# Side-chain replacements in a nanobody against PdhR

The target is the transcriptional regulator PdhR from a Rhodospirillaceae bacterium.

Target sequence: MTETAESKQSAVDPFRQVERATISDTIVAQIRELVTNGTLKPGDRLPSERDLCKRFAVGRTSVREALKPLITMGLLEGRIGSGTYVAAETGQFRKPLEWGLLGDLSGQDDLVEARHMLETNAAYWAALRAEPDNLTAIETTVQGMAESLRQPEHFQEFDANFHFEIARATQNKILFRLINVIRGQIQTWIGERLTLSSDRTEALAEISLNQHREVLAAIISGDGDAARDAMDRHIQTATRDLRGIAK

Starting nanobody, numbered sequentially along the chain: EVQLVESGGRLVRTGGSLRLSCAASGFTDGIAWSGWFRQAPGKEREVVAAIGIGGGRTWHADSVKGRFTISRDNAKNTVYLQMNSLKPEDTAVYYCAAIVLDRAEYRLYYYWGQGTQVTVSS

The predicted pose of the binder on its target:
Amino acid sequence: MTETAESKQSAVDPFRQVERATISDTIVAQIRELVTNGTLKPGDRLPSERDLCKRFAVGRTSVREALKPLITMGLLEGRIGSGTYVAAETGQFRKPLEWGLLGDLSGQDDLVEARHMLETNAAYWAALRAEPDNLTAIETTVQGMAESLRQPEHFQEFDANFHFEIARATQNKILFRLINVIRGQIQTWIGERLTLSSDRTEALAEISLNQHREVLAAIISGDGDAARDAMDRHIQTATRDLRGIAK
Amino acid sequence: EVQLVESGGRLVRTGGSLRLSCAASGFTDGIAWSGWFRQAPGKEREVVAAIGIGGGRTWHADSVKGRFTISRDNAKNTVYLQMNSLKPEDTAVYYCAAIVLDRAEYRLYYYWGQGTQVTVSS
Repeated sequence: MTETAESKQSAVDPFRQVERATISDTIVAQIRELVTNGTLKPGDRLPSERDLCKRFAVGRTSVREALKPLITMGLLEGRIGSGTYVAAETGQFRKPLEWGLLGDLSGQDDLVEARHMLETNAAYWAALRAEPDNLTAIETTVQGMAESLRQPEHFQEFDANFHFEIARATQNKILFRLINVIRGQIQTWIGERLTLSSDRTEALAEISLNQHREVLAAIISGDGDAARDAMDRHIQTATRDLRGIAK
Repeated sequence: EVQLVESGGRLVRTGGSLRLSCAASGFTDGIAWSGWFRQAPGKEREVVAAIGIGGGRTWHADSVKGRFTISRDNAKNTVYLQMNSLKPEDTAVYYCAAIVLDRAEYRLYYYWGQGTQVTVSS
């Protein structure tokens, strides 16, 4: 793999078993381990490329080839003129999902449909799987909404946390992450539209609060079908209201 | 206004069995979950087992799974903890708890018993 030496090929076998890690693969593994074990913390600046070459006793090409995949995966973040930093902890597949959800008008309809499918079933599973601490967390978000009827930004934050805690209560980590990504896109859309209809904000918040209370009661009752139905009504009403606000 | 009364805590030998009871009185219609918590000396209170409304949904901590069984008699408003194969590590004050949703304010209220001592001797 180096440019300096002509490789000698065996005359017997043109195909060889590939079992050795490359130098750059070894560097990737070391940096990943330092981040994973907490030696390098989010926001920490890595040594320069020149310093890394010295520390690993390798050439610049190997360091550069190691840093590329770490930045692409979102473990590290390059800042032009400032160096390489440990990124905030984010899932590496999160960015591709967000790109897939950023679409035209038909993509927005697809997002609403995906939200409906995921969140109604999250409510179903939360009703069946929630532990006492999950119930308390969901209830706390509903109380926050009740206290924020005239504070739209706070209400929106508690609304997002409500759906987040329901997804957590499903005990399914993949479902939780998927809903979190989708909710991030929906919250952006909601924020833009709320600034267009401030006069109606408290009335809409009160209707929304009552729907959240119905979902909460169904989840606490342990009735999966009732929880799904309550969430379905909530999402359909919220979607209709958002489309109406856009006018 | 839910009142919980535990009974059944006593001294037992390692390997023994014990059944705890928690009788609920007052306004019990809103109970969504009932559970047993325990607190060993110098440790924080921990959940041991929980049972949902209707009695069909149960949860047990890993440390007691297979040894303890929570159950409910809806007619008596009583929750039971059957404790088998007791170990010295199970020594603690055991507290019954009920979680109630107040539909007027949509708040969760926790009601606690006063606790019953379980001591497991060698």

All structures and binding outcomes here are computed predictions, and none has been checked by experiment.

## Round 1: L108N

If L108N is applied to the binder's CDR3, predicted binding drops sharply. L108 lies against L135, E139 and I220 on the target's helices, whereas the asparagine variant cannot be placed reliably. A polar amide probably suits this largely nonpolar patch poorly. The starting design remains the current lead.

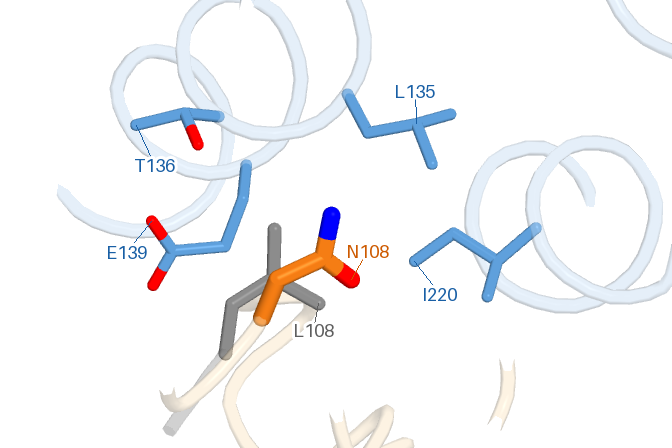
L108N, overlaid on the earlier pose, with the old side chain gray, the new one orange and target L135, T136, E139 and I220 blue. In every panel, a dashed line is a polar contact in that particular model; the text follows the consensus of the predictions, so the two can differ.

## Round 2: L108I

If L108I goes ahead, the current lead is predicted to be by far the better binder. Again no dependable complex emerges. Isoleucine matches leucine in size and hydrophobicity but branches nearer the backbone, so shape appears to matter here too.

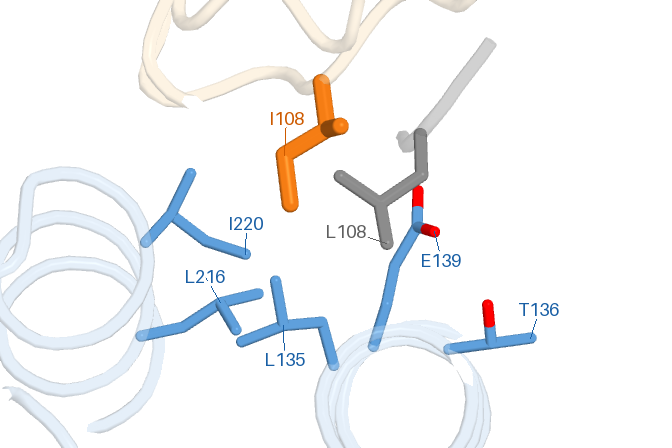
L108I beside target L135, T136, E139, L216 and I220.

## Round 3: G52N

With G52N in CDR2, predicted binding improves. Glycine has no consistent contact, while asparagine hydrogen-bonds to the backbone of target I220 and S221. Binder W33, in CDR1, also gains a bond to the I220 backbone. Helix ends often leave backbone groups available, and a short amide seems well suited to them. This variant becomes the current lead.

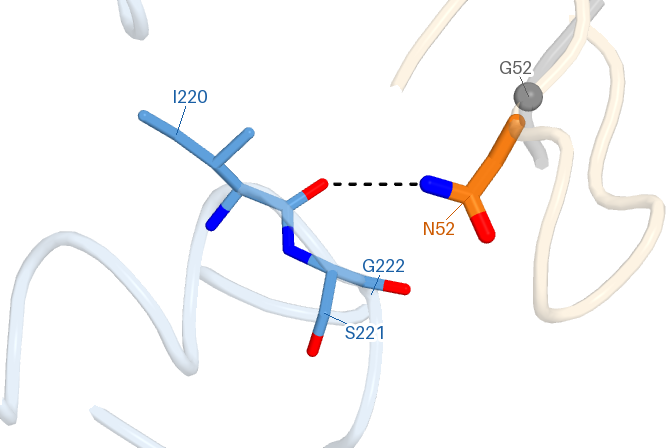
G52N beside target I220, S221 and G222.

## Round 4: R107E

With R107E in CDR3, the target is predicted to be engaged far worse than by the current lead. Arginine rests against target Q143 and hydrogen-bonds to it, but the glutamate variant has no trustworthy placement. Repulsion from the target's nearby E139 and E147 is a plausible cause.

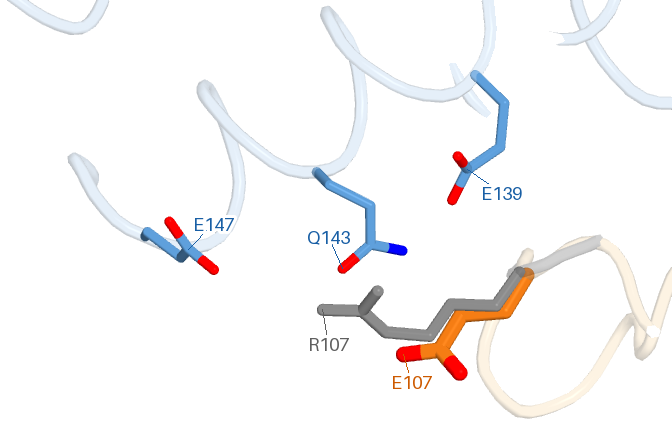
R107E beside target E139, Q143 and E147.

## Round 5: R57V

If R57V is applied to CDR2, binding is expected to go down. Arginine hydrogen-bonds to the backbone of target L128 and A130 and lies along L128 and R129. Valine touches target L128 and G222, but its side chain cannot make hydrogen bonds.

Binder N52 also loses its bond to target I220, and binder W59 its contact with target P132. The arginine may therefore help position the surrounding loop, and it stays in the current lead.

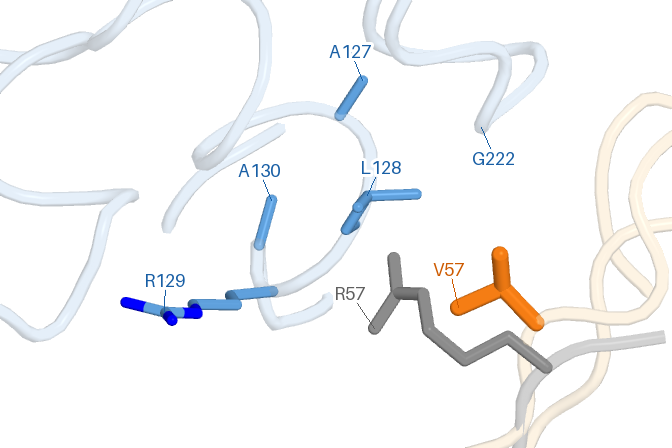
R57V beside target A127, L128, R129, A130 and G222.

## Round 6: Y106H

If Y106H goes ahead in CDR3, the current lead remains much the better predicted binder. Y106 leans on target R213, and its backbone hydrogen-bonds to target Q143. With histidine, the binding arrangement becomes uncertain. The smaller ring may be a poorer partner for the long arginine side chain.

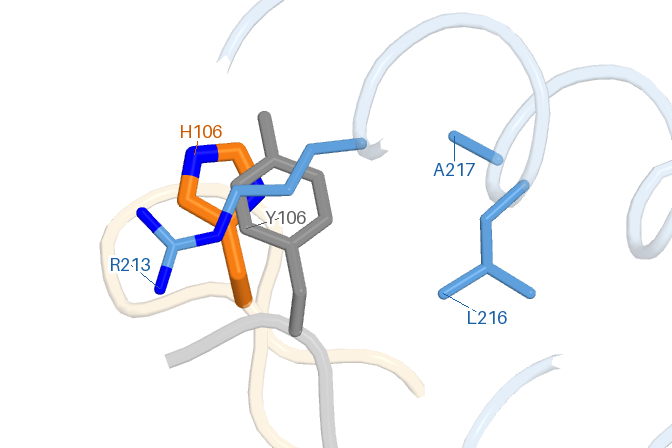
Y106H, overlaid on the earlier pose, beside target R213, L216 and A217.

## Round 7: L101F

With L101F in CDR3, predicted binding holds steady. Phenylalanine keeps leucine's contacts with target A217 and I220 and adds L216. Elsewhere, binder R57 gains a bond to the backbone of target R129, binder I99 meets target P132, and binder R107 forms a salt bridge with target E139.

In exchange, binder W33 and N52 lose their bonds to target I220 and S221, respectively, and binder W59 leaves P132. Gains and losses appear to cancel, and L101 is retained.

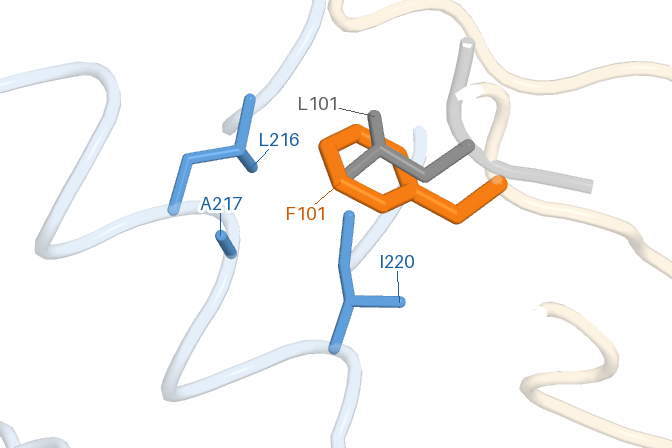
L101F beside target L216, A217 and I220.

## Round 8: R107K

With R107K in place, the target is predicted to be engaged about as well as by the current lead. Lysine still lies against target Q143 but lacks the hydrogen bond. That bond seems dispensable when the side chain stays long, flexible and positive. The current lead keeps R107.

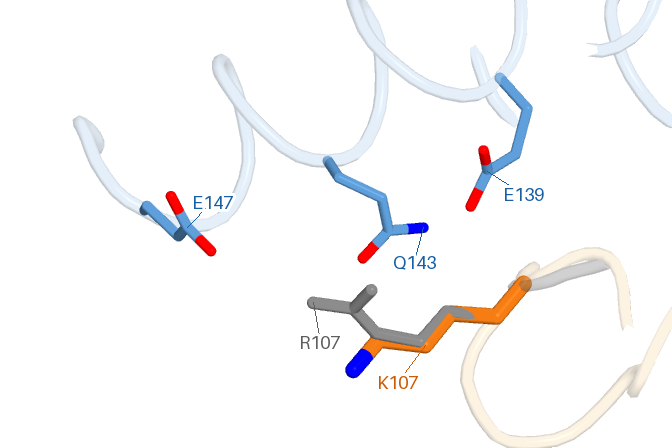
R107K beside target E139, Q143 and E147.

## Round 9: V100P

If V100P is applied to CDR3, predicted binding falls steeply. The variant has no reliable placement, yet V100 makes no lasting contact with the target, so contacts do not explain the result. Proline restricts the backbone and removes its amide hydrogen, which may distort the loop.

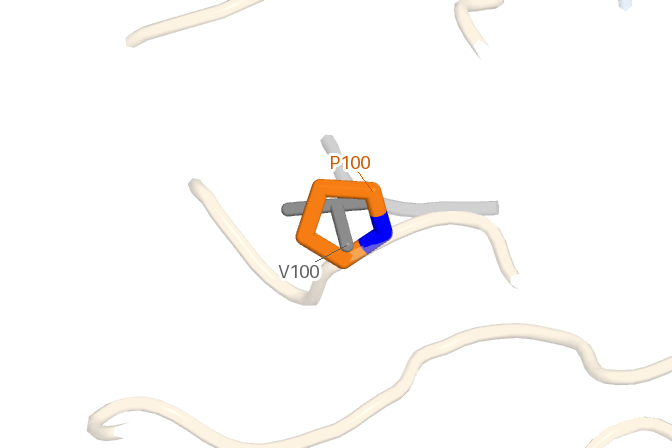
V100P, overlaid on the earlier pose, with no target residue near enough to draw.

## Round 10: Y106R

If Y106R goes ahead, the current lead is expected to bind far better than the variant. Tyrosine's contact with target R213 gives way to a complex that cannot be modelled with confidence. Losing the aromatic ring and bringing two positive charges together could both contribute.

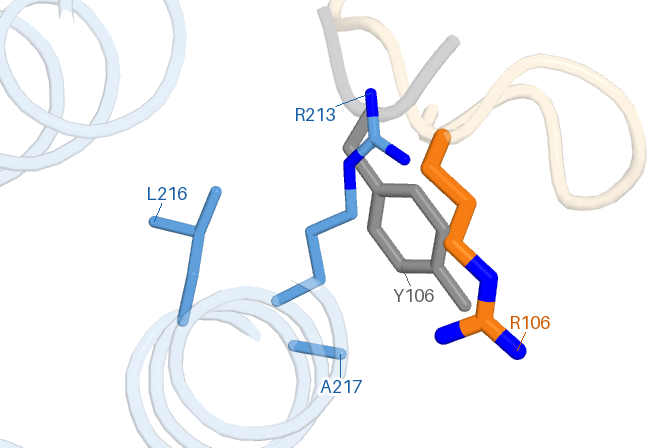
Y106R, overlaid on the earlier pose, beside target R213, L216 and A217.

## Round 11: R107Y

With R107Y, predicted binding weakens greatly. Arginine and lysine both fit against target Q143, but tyrosine yields no convincing arrangement. Its large, rigid ring may be hard to accommodate, and it offers no positive charge to the neighbouring target glutamates.

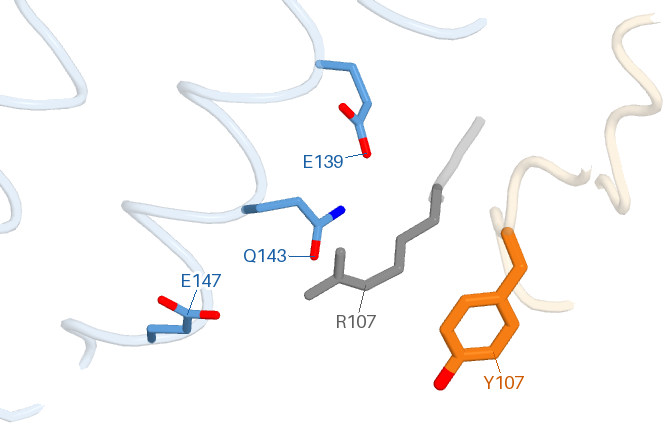
R107Y, overlaid on the earlier pose, beside target E139, Q143 and E147.

## Round 12: G55Y

With G55Y in CDR2, the target is predicted to be engaged better than by the current lead. Where glycine has no persistent contact, tyrosine covers target S221, G222 and D223 and hydrogen-bonds to D223. Binder N52 loses its bond to target I220, but the added contacts apparently outweigh that loss. G55Y joins G52N in the current lead.

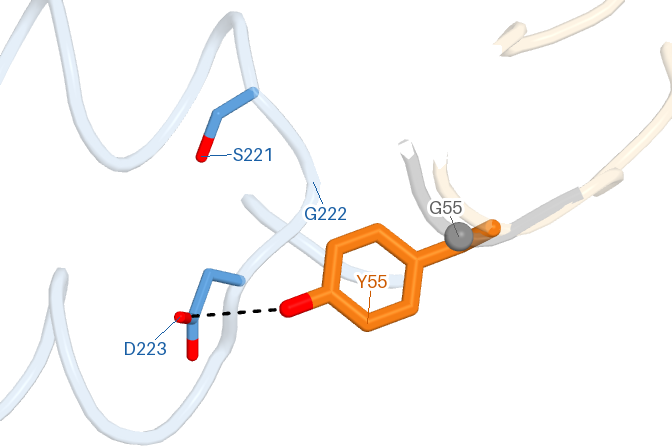
G55Y beside target S221, G222 and D223.

## Round 13: Y106Q

If Y106Q is applied, binding is predicted to go down a long way. Tyrosine's contacts with target R213 and Q143 are exchanged for a glutamine that only grazes target N210, R213 and E214.

The effect spreads along CDR3. Binder L101 loses contact with target I220, binder R107 with target Q143, and the backbone of binder L108 no longer bonds to target E139. This suggests that Y106 helps seat the whole loop.

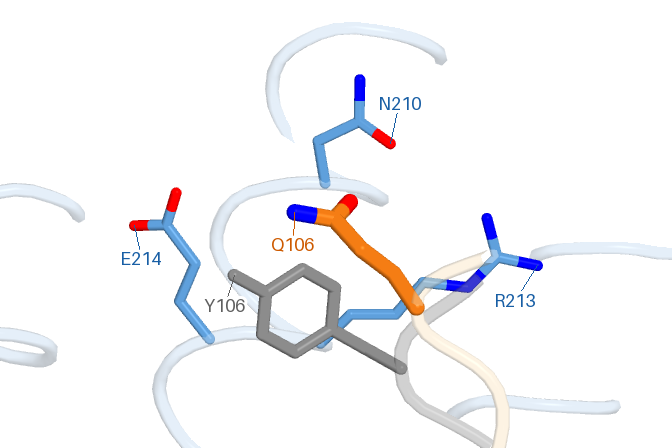
Y106Q, with the old binder overlaid on the new pose, beside target N210, R213 and E214.

## Round 14: Y106E

If Y106E goes ahead, the current lead is the better predicted binder by a wide margin. Glutamate could in principle pair with tyrosine's partner, target R213, but no credible complex appears. A complementary charge seems unable to stand in for the broad ring.

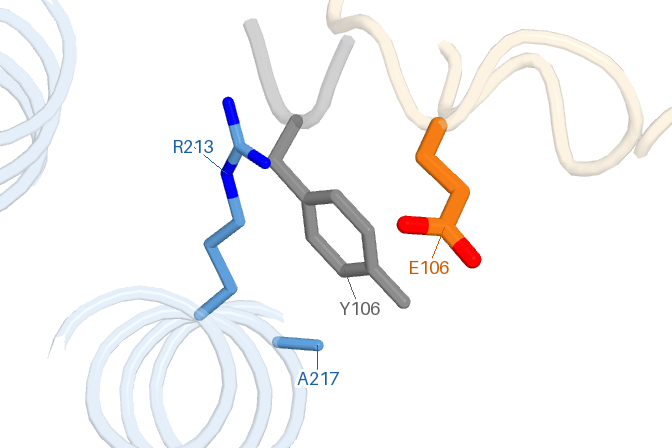
Y106E, overlaid on the earlier pose, beside target R213 and A217.

## Round 15: R103K

With R103K in CDR3, predicted binding stays about level. Arginine merely brushes target A217, and lysine makes no regular contact. There is probably little to lose in this exchange, which also preserves the charge. The current lead keeps R103.

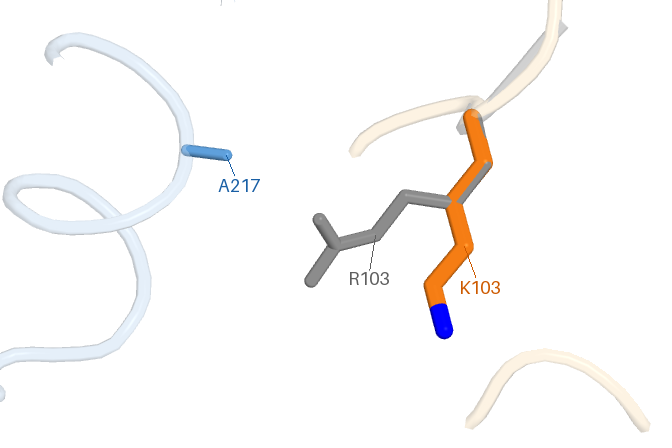
R103K beside target A217.

## Round 16: R107H

With R107H in place, the modelled binder engages the target better than the current lead does. In that lead, which carries G55Y, R107 touches target Q143 without a hydrogen bond. Histidine both touches Q143 and bonds to it. Its compact ring may present a polar nitrogen without tyrosine's bulk or glutamate's negative charge. The replacement is carried forward.

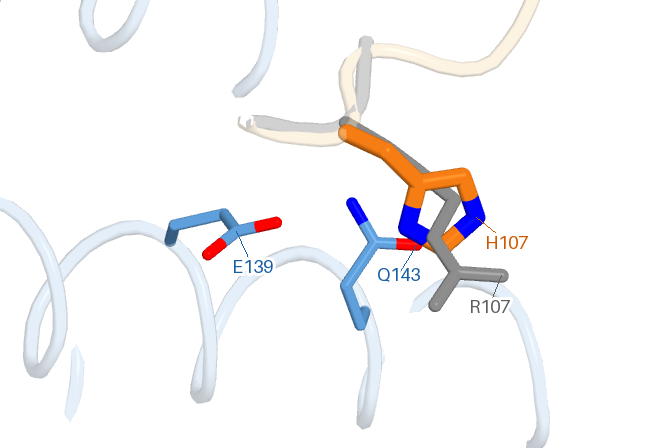
R107H beside target E139 and Q143.

## The design with G52N, G55Y and R107H

The best design overall carries G52N, G55Y and R107H. It is predicted to bind far better than the start, although confidence in its interface is moderate.

Final sequence: EVQLVESGGRLVRTGGSLRLSCAASGFTDGIAWSGWFRQAPGKEREVVAAINIGYGRTWHADSVKGRFTISRDNAKNTVYLQMNSLKPEDTAVYYCAAIVLDRAEYHLYYYWGQGTQVTVSS

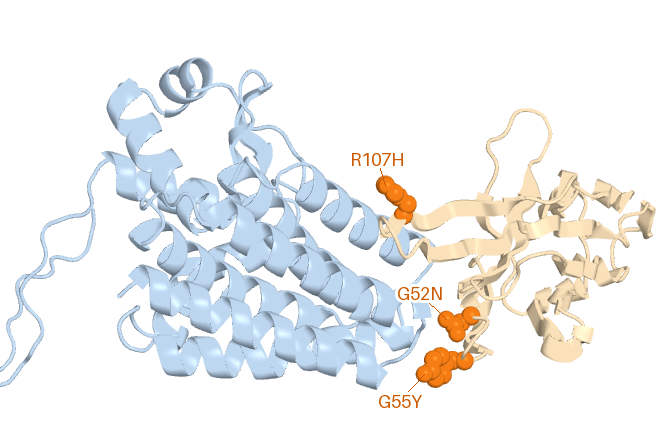
The whole final complex, with the target pale blue, the binder pale orange and the side chains from G52N, G55Y and R107H as orange spheres.

## What this target wants from a binder

Against the target's helices, the predictions favor closely fitting side chains in CDR3. Binder position 106 prefers tyrosine against target R213, and 108 prefers leucine against target E139 and I220. Position 101 accepts either leucine or phenylalanine. At 107, histidine bonded to target Q143 does best, while arginine and lysine are tolerated.

Around the target's loops and helix ends, the predictions favor hydrogen bonds. Binder N52 and R57 reach the target backbone, and binder Y55 adds a ring and a bond at target D223. Binder W33, V47 and W59 also make contacts, though none is varied here.

The predictions argue against asparagine or isoleucine at binder position 108; histidine, arginine, glutamine or glutamate at 106; glutamate or tyrosine at 107; and valine at 57. They also disfavor proline at 100, even though the valine there has no consistent contact with the target.